# Shaping an antibody interface against a Nocardioides ribonuclease

This site on a ribonuclease from Nocardioides consists mostly of loops, where acidic and basic side chains lie among aromatic rings and exposed backbone. An antibody must fit that uneven surface while compensating for the water it strips from polar groups. All structures and outcomes here are computed predictions, untested by experiment.

Target: MDHDGDTITLFGDDPSPSAVGSVATDETSDGVETGDIDPESGLPWVLQDELPVEAQATLALIDQGGPFPYPGKDGSTFGNFEGLLPDHPRGYYAEYTVITPGSSDRGARRIIAGDGGEYYWTEDHYESFARIARAAGTQQ

Starting antibody Fv: VH: QVQLVQSGAEVKKPGASVKVSCKAFGYIIAKYNTHWVRQAPGQGLEWVGWIRRGDAKTNYAQKFQGRVTMTRDTSISTAYMELSRLRSDDTAVYYCARGLLGKDAMDIWGQGTMVTVSS VL: DIQMTQSPSSVSASVGDRVTIACRASESIDDDLNWYQQRPGKAPQLLIYAADDLQSGVPSRFSGSGSGTDFTLTINSLQPEDFATYYCQQFYSDLSTFGGGTKLEIK

Backbone model:
């Protein structure tokens, strides 16, 4: 019996791939909240819709293939030398500038894109990261 | 104040080993990569290797593979480089340096440790 | 290994001069190029990272440019404290390498 006293996360309510057999739990990736820990990376999740508008604009540019505000920097390889992201061969990660309003330089904001379709957010110039949970339309 | 302080000069005979220490002040050593770079008298800089933040994974330049070991002790905020089977051409100043997050440039350097290898 | 070639190996200049130092990589390294200054008897100090990003506290008379294989460090209006040796470094590959250095001497 569910006795956390307050958990009503019984079969919530939605269709999912598992709905083929029974209860829809399609919310597994969409059910995360900002601050929940992604077990794959060990990083906190951040919802795309909670990012600064400039970060959301950068995600859209990545989807379109540009044009980027810093073409000599944006799309370049991110080495992951500190290993804060999951380990992958060099070339797996690309980095993109996120505009910091009022800054005369590139600022501290970045999005890192993995070849597998993962996205990571830093606003402190690579000191820490969160994994971006992309909104509807990101599929999978 | 952020700084790196290294152990004192060493004089060694060929075939011996040396272990250089590098103590971090003003930051948590395990939060950053630590690099080691050497400079023979009158020569340029040569990268020796690094130890990664967090998990302490190491990567060494090919010419030092099998002779160098890099470690750290986070309880005393200290990184170490040990070089074995010393040769006269290992005579150099050995520097430790902190890696700048994200780009791995070396933004804080120790003062250097002179290691002299002579018979 | 990625070889880094610096030129010139030395340069003589006067206070107030504009000095340019070149660094060439044997293969493309994107913008993974750093510049260091080393004064006589001192440890190196970071000037520029990622080809053109100025390290905090470095005077604005220093600038970097380039991408791919050809990079430049420029010092506008040379000051007495700038007489030093300058090194470029790549961190594109698993094996970082330095250029041979450029010694900047007072004329």
């Amino acid at each position: 019996m569910d006795h956390d006293g307050d958990t009503i996360t019984l079969f919530g309510d939605d269709p999912s791939p598992s709905a083929v057999g029974s209860v829809a739990t399609d919310e597994t990736s969409d059910g995360v909240e900002t601050g929940d820990i992604d077990p794959e990376s060990g990083l906190p999740w951040v919802l795309q819709d909670e990012l600064p508008v400039e970060a959301q604009a950068t995600l859209a540019l990545i989807d379109q293939g540009g044009p980027f505000p810093y073409p000599g920097k944006d799309g370049s390889t991110f080495g992951n030398f500190e290993g804060l992201l999951p380990d992958h061969p060099r070339g797996y990660y690309a980095e993109y500038t996120v505009i910091t309003p009022g800054s005369s330089d590139r600022g501290a904001r970045r999005i890192i894109a993995g070849d597998g379709g993962e996205y990571y957010w830093t606003e402190d110039h690579y000191e820490s990261f969160a994994r971006i949970a992309r909104a509807a339309g990101t599929q999978q | 104040q952020v700084q790196l302080v290294q152990s004192g000069a060493e004089v060694k005979k060929p075939g011996a080993s040396v272990k250089v220490s590098c103590k971090a002040f003003g930051y948590i050593i395990a939060k950053y990569n630590t690099h080691w770079v050497r400079q023979a008298p009158g020569q340029g800089l040569e990268w020796v290797g690094w130890i990664r933040r967090g998990d302490a994974k190491t990567n060494y330049a090919q010419k030092f593979q099998g002779r160098v070991t890099m470690t750290r002790d986070t309880s005393i905020s200290t990184a170490y480089m040990e070089l074995s089977r010393l040769r006269s051409d290992d005579t150099a100043v050995y520097y430790c340096a902190r890696g700048l997050l994200g780009k791995d440039a070396m933004d804080i350097w120790g003062q250097g440790t002179m290691v002299t290898v002579s018979s | 290994d990625i070889q880094m070639t610096q030129s010139p190996s030395s340069v003589s200049a006067s206070v107030g001069d504009r000095v340019t130092i070149a660094c060439r990589a044997s293969e493309s390294i994107d913008d993974d190029l750093n510049w260091y200054q080393q004064r006589p008897g001192k440890a190196p100090q970071l000037l520029i990272y990622a080809a053109d990003d100025l390290q905090s506290g470095v005077p604005s008379r220093f600038s970097g440019s380039g991408s791919g294989t050809d990079f430049t460090l420029t010092i506008n209006s040379l000051q007495p404290e700038d007489f030093a040796t300058y090194y470029c470094q790549q961190f594109y590959s698993d094996l970082s390498t330095f250029g041979g250095g450029t010694k900047l001497e007072i004329k």

Antibody residues are labeled VH or VL and numbered sequentially along each chain. Each mutant is built on and compared with the template, the best design so far.

## VH Lys103 to Glu and VL Phe91 to Val

VH Lys103, in CDR-H3, forms a salt bridge with the target's Glu95 and rests against its Tyr126. VL Phe91, in CDR-L3, only grazes target Phe81.

The mutant ranks about level with the template, which stays. VH Glu103 trades both lysine contacts for one with target His125, and the valine remains at the edge of Phe81. A tie can mean two neutral substitutions or two that cancel.

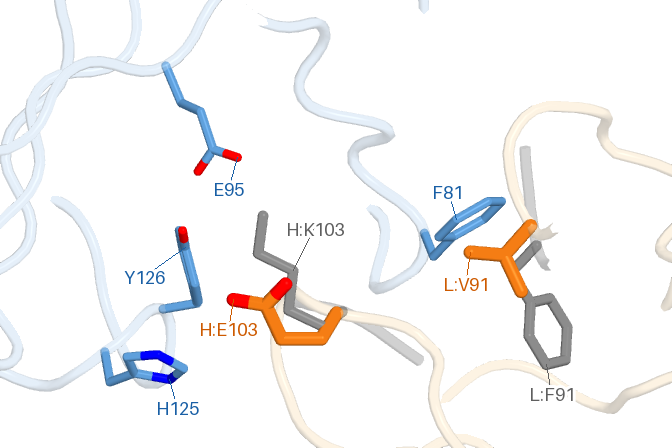
VH Lys103 to Glu and VL Phe91 to Val, with old side chains gray, new ones orange, and target Phe81, Glu95, His125 and Tyr126 blue. Throughout, dashed lines are the polar contacts of just the one model drawn; only those that persist from model to model count as bonds in the text.

## VL Phe91 to Val

Here VL Phe91, with its marginal contact to target Phe81, becomes valine on its own.

This mutant comes out ahead in the prediction and becomes the template. Valine settles against Phe81, and VH Asn33 gains a hydrogen bond to that residue's backbone, although VH Lys31 loses its salt bridge to target Glu127. The smaller side chain may allow a closer fit. By comparison, VH Lys103 to Glu appears to cancel this benefit.

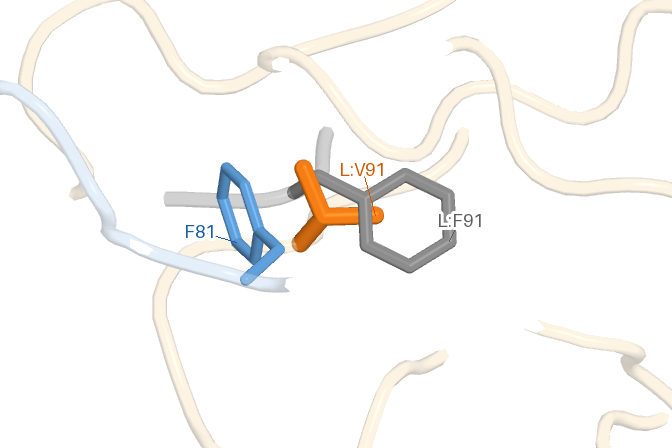
VL Phe91 to Val, shown with target Phe81.

## VL Asp32 to Phe

VL Asp32, in CDR-L1, forms a salt bridge with target Arg90. Phenylalanine replaces its charge with an aromatic ring.

The substitution is predicted to improve binding greatly and joins the template. The ring lies against target Thr77, Gly79, Phe81 and Arg90, while the backbone of VL Val91 gains a hydrogen bond to Arg90. Covering this patch is probably worth more than an ion pair that competes with water.

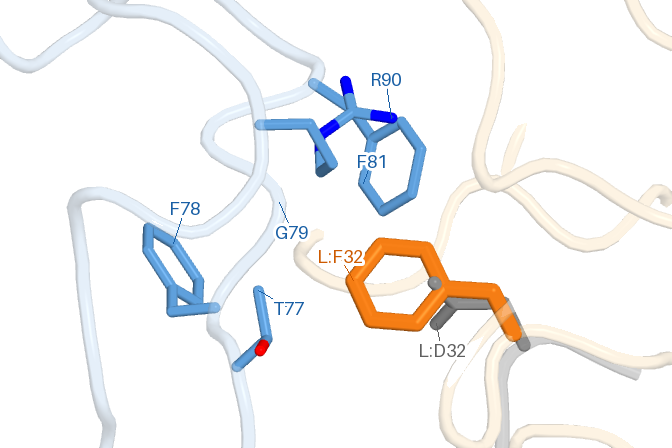
VL Asp32 to Phe, with target Thr77, Phe78, Gly79, Phe81 and Arg90.

## VH Leu100 to His and VL Phe32 to Asn

VH Leu100, in CDR-H3, brushes target Glu82, while VL Phe32 covers the patch between target Thr77 and Arg90.

The pair ranks far worse and is dropped. Histidine has only faint contact with target Glu82 and His125, and asparagine scarcely reaches Thr77. Other VL residues pick up contacts, but VL Val91 loses its bond to Arg90. Removing the ring is the likely cost, though the two substitutions are not separated.

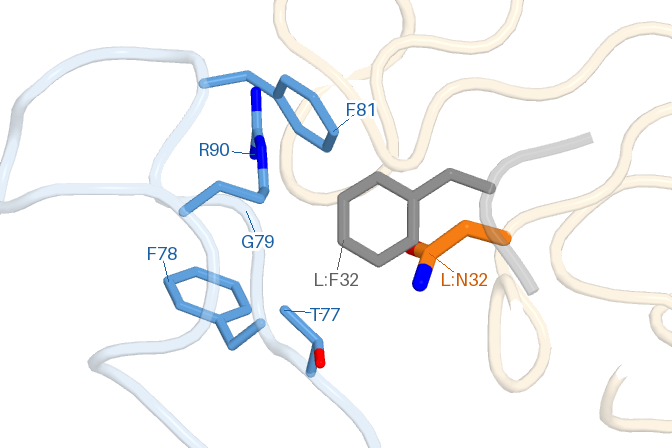
VL Phe32 to Asn, with target Thr77, Gly79, Phe81 and Arg90.

## VH Gly102 to Ser

VH Gly102, in CDR-H3, hydrogen-bonds through its backbone to target Glu82.

Serine is expected to hurt badly, so glycine stays. The backbone bond survives and serine meets target Tyr126, but VH Lys103 loses its contact with that ring, and VL Val91 its bond to target Arg90. Even a small side chain here seems to displace other parts of the interface.

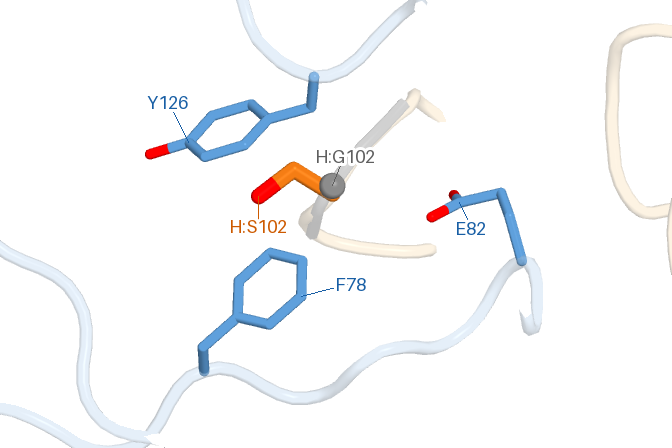
VH Gly102 to Ser, with target Phe78, Glu82 and Tyr126.

## VH Leu100 to Lys and VL Phe32 to Glu

Charged residues replace VH Leu100, at the fringe of target Glu82, and VL Phe32, which spans target Thr77, Gly79, Phe81 and Arg90.

The prediction puts this mutant far behind, and the template stands. Lysine stays peripheral, while glutamate forms a salt bridge with Arg90 in place of the ring's broad contact. VH Asn33 also loses its bond to Phe81. Charge pairing again looks a poor substitute for aromatic packing, although lysine may share the blame.

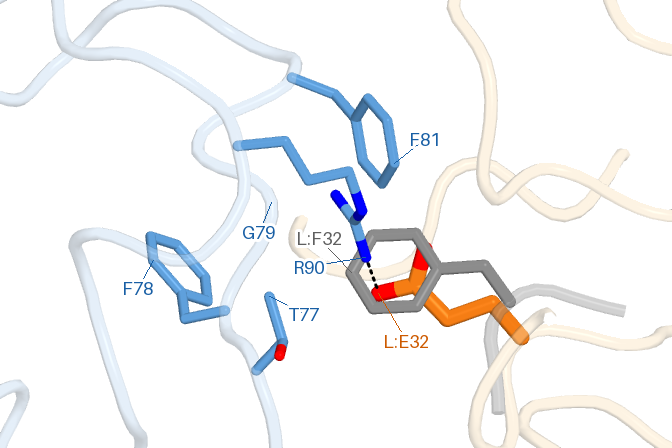
VL Phe32 to Glu, with target Thr77, Gly79, Phe81 and Arg90.

## VH Arg52 to Gln

In the template, VH Arg52 of CDR-H2 lies along target Glu82 and Gly83 and forms a salt bridge with target Asp87.

Predicted binding hardly changes, and arginine is retained. Glutamine gives up the salt bridge but still contacts Glu82 and adds a hydrogen bond to the backbone of target Phe81, plausibly an even exchange.

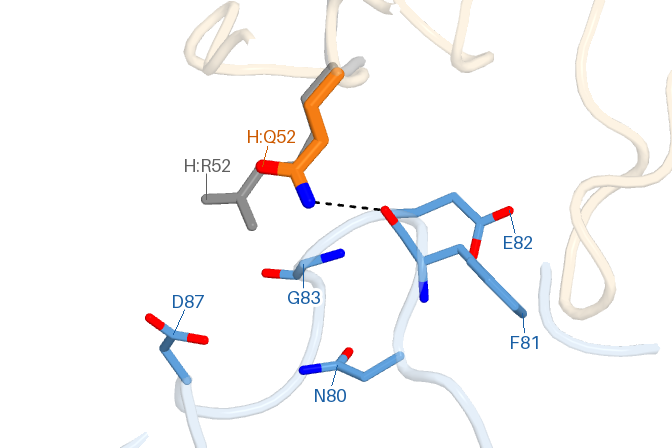
VH Arg52 to Gln, with target Phe81, Glu82, Gly83 and Asp87.

## VH Gly54 to Ala and VL Asp30 to Glu

VH Gly54, in CDR-H2, has no lasting contact with the target. VL Asp30, in CDR-L1, hydrogen-bonds to target Thr77.

Together the substitutions are expected to help, and both enter the template. Alanine touches target Gly83, and its backbone hydrogen-bonds to that of target Glu82, which VH Asn33 now contacts too. VL Glu30 keeps the bond to Thr77. Alanine may steady its loop, being less flexible than glycine, but neither substitution can be credited alone.

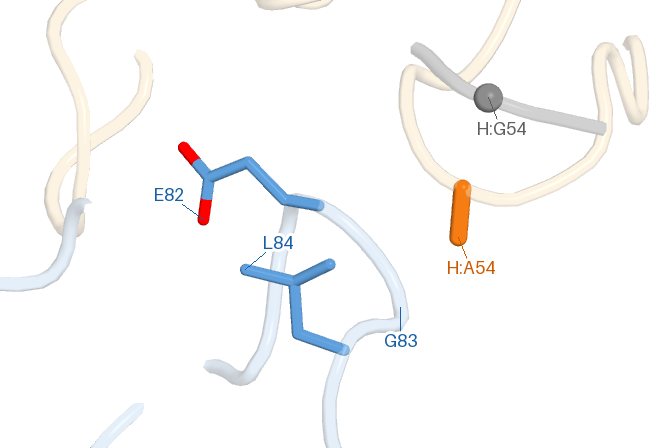
VH Gly54 to Ala, with target Glu82, Gly83 and Leu84.

## VH Trp50 to Leu

Despite its bulk, VH Trp50 in CDR-H2 makes only glancing contact with target Phe81.

The leucine mutant ranks about the same and is not adopted. Leucine makes no consistent target contact, suggesting that the tryptophan contributes little directly. VL Val91 also loses its bond to target Arg90, so that loss alone probably cannot explain the large setbacks in other mutants.

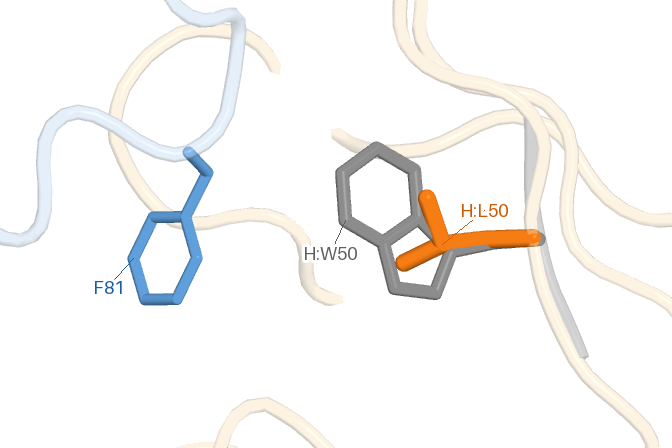
VH Trp50 to Leu, shown with target Phe81.

## VH Leu101 to Pro and VL Phe32 to Asp

VH Leu101, in CDR-H3, leans on target Glu82 and Glu127. VL Phe32, which sits against target Phe81 and its surroundings, returns to the starting aspartate.

This combination is predicted to impair binding severely and is set aside. Proline contacts target Tyr126 and Glu127 but leaves Glu82. Aspartate recovers the salt bridge to target Arg90, while VL Val91 loses its hold on both Phe81 and Arg90. The missing ring and proline's constrained backbone could both contribute.

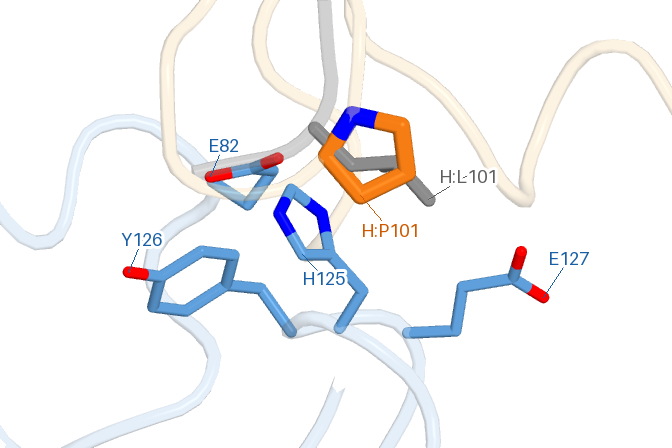
VH Leu101 to Pro, with target Glu82, His125, Tyr126 and Glu127.

## VH Gly102 to Ile

A branched hydrophobic residue replaces VH Gly102, whose backbone bonds to target Glu82.

The mutant falls far behind in the prediction, leaving the template unchanged. Isoleucine presses against target His125 and Tyr126, but the backbone bond disappears, as does the contact of VH Lys103 with Tyr126. New salt bridges from VH Arg53 to target Glu82 and Glu127 do not compensate. As with serine, the loop apparently cannot fit a side chain without rearranging.

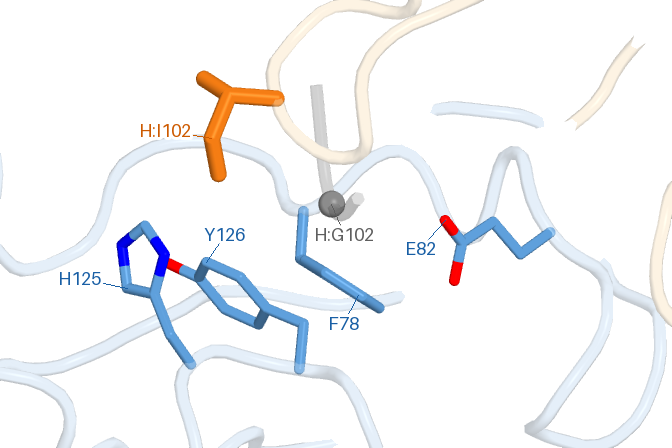
VH Gly102 to Ile, with target Phe78, Glu82, His125 and Tyr126.

## VH Lys31 to Arg

VH Lys31, in CDR-H1, has no stable target contact in the current template.

Arginine leaves the ranking essentially unchanged, so lysine stays. The new side chain only skims target Glu127, probably too loosely to matter.

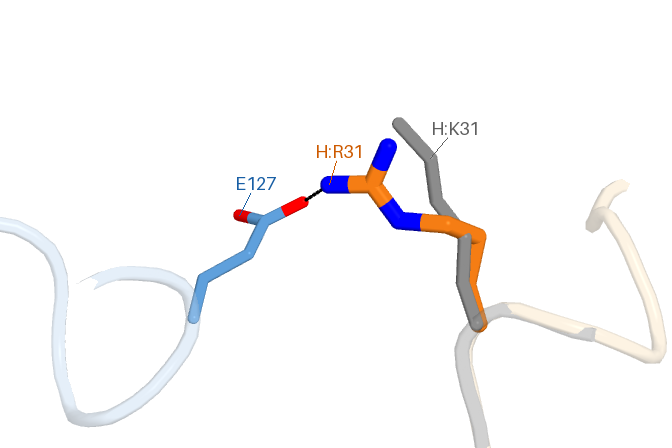
VH Lys31 to Arg, shown with target Glu127.

## VL Phe32 to Asp

This time aspartate is the sole substitution, replacing the ring that contacts target Thr77, Gly79, Phe81 and Arg90.

It ranks worse, and phenylalanine is kept. The salt bridge to Arg90 returns, but the broad packing and the VL Val91 hydrogen bond are lost, supporting the idea that this patch favors coverage over charge. The setback is smaller than when VH Leu101 also becomes proline, which suggests that proline carries its own cost.

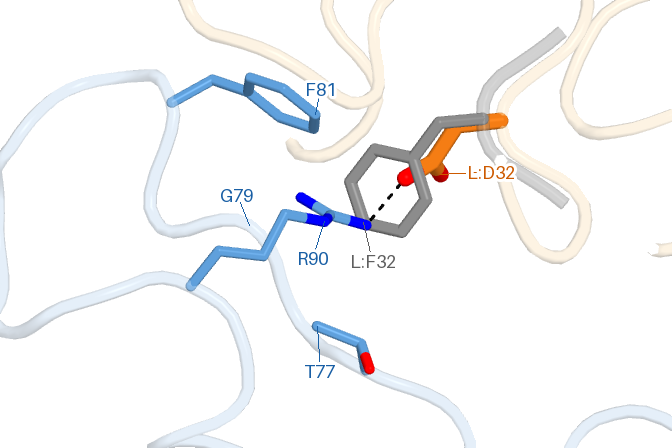
VL Phe32 to Asp, with target Thr77, Gly79, Phe81 and Arg90.

## VH Asn33 to Ser and VH Gly102 to Ser

VH Asn33, in CDR-H1, bonds to the backbone of target Phe81 and touches target Glu82, the hydrogen-bond partner of VH Gly102.

The two serines are expected to hurt considerably, and neither is kept. VH Ser33 loses the hydrogen bond and hardly reaches Phe81. VH Ser102 keeps its backbone bond and again meets target Tyr126. Since that substitution alone ranks far worse on an earlier template, it may explain much of the drop, leaving the effect of VH Ser33 uncertain.

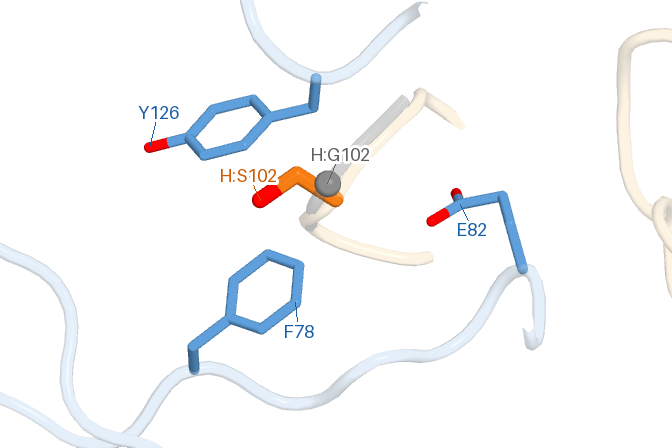
VH Gly102 to Ser, shown with target Phe78, Glu82 and Tyr126.

## VL Ser93 to Trp

VL Ser93, in CDR-L3, is in slight contact with target Arg90.

Tryptophan comes out neither ahead nor behind in the prediction, and serine remains. The large ring engages Arg90 no more than serine does, so its added surface seems to go unused.

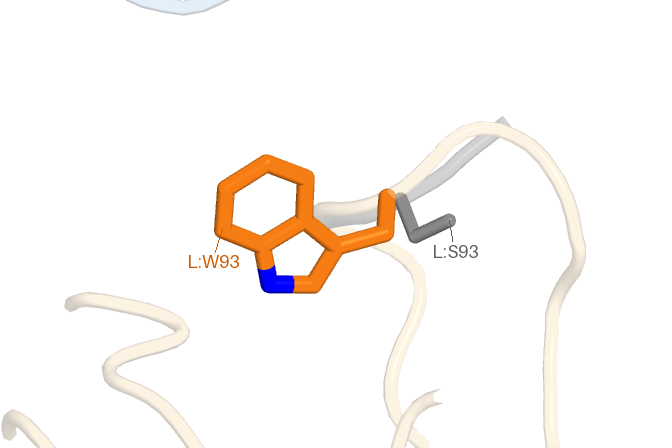
VL Ser93 to Trp, with no target residue near enough to be drawn.

## The resulting design

The best design carries VH Gly54 to Ala, VL Asp30 to Glu, VL Asp32 to Phe and VL Phe91 to Val. It ranks far better than the start, and its interface is modelled with confidence.

Final sequences: VH: QVQLVQSGAEVKKPGASVKVSCKAFGYIIAKYNTHWVRQAPGQGLEWVGWIRRADAKTNYAQKFQGRVTMTRDTSISTAYMELSRLRSDDTAVYYCARGLLGKDAMDIWGQGTMVTVSS VL: DIQMTQSPSSVSASVGDRVTIACRASESIEDFLNWYQQRPGKAPQLLIYAADDLQSGVPSRFSGSGSGTDFTLTINSLQPEDFATYYCQQVYSDLSTFGGGTKLEIK

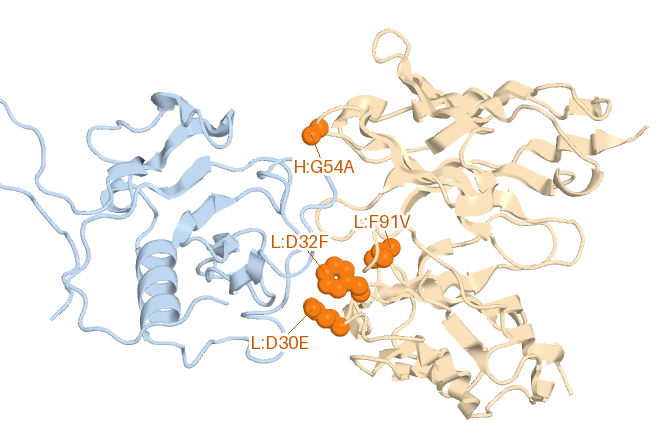
The whole complex, with the target pale blue, the antibody pale orange and the substituted side chains as orange spheres.

## What this target wants from a binder

The predictions favor an aromatic ring at VL 32, spread over target Thr77, Gly79, Phe81 and Arg90, with a compact valine at VL 91 beside Phe81. In the modelled interface, VL Tyr92 also holds Arg90, and VL Asp52 and Asp53 pair with target Lys73, though no mutant probes those VL positions.

Around target Glu82, the predictions favor leucine at VH 101, glycine at VH 102 and a lysine at VH 103 that reaches target Glu95. VH Ala54 and VL Glu30 are favored as a pair, while the substitutions tried at VH 31, 50 and 52 and at VL 93 make little difference.

They argue against a side chain at VH 102, small polar or acidic residues at VL 32 and, less directly, proline at VH 101 or glutamate at VH 103. On this surface, an added salt bridge is no predicted gain when it costs broad packing or a backbone hydrogen bond.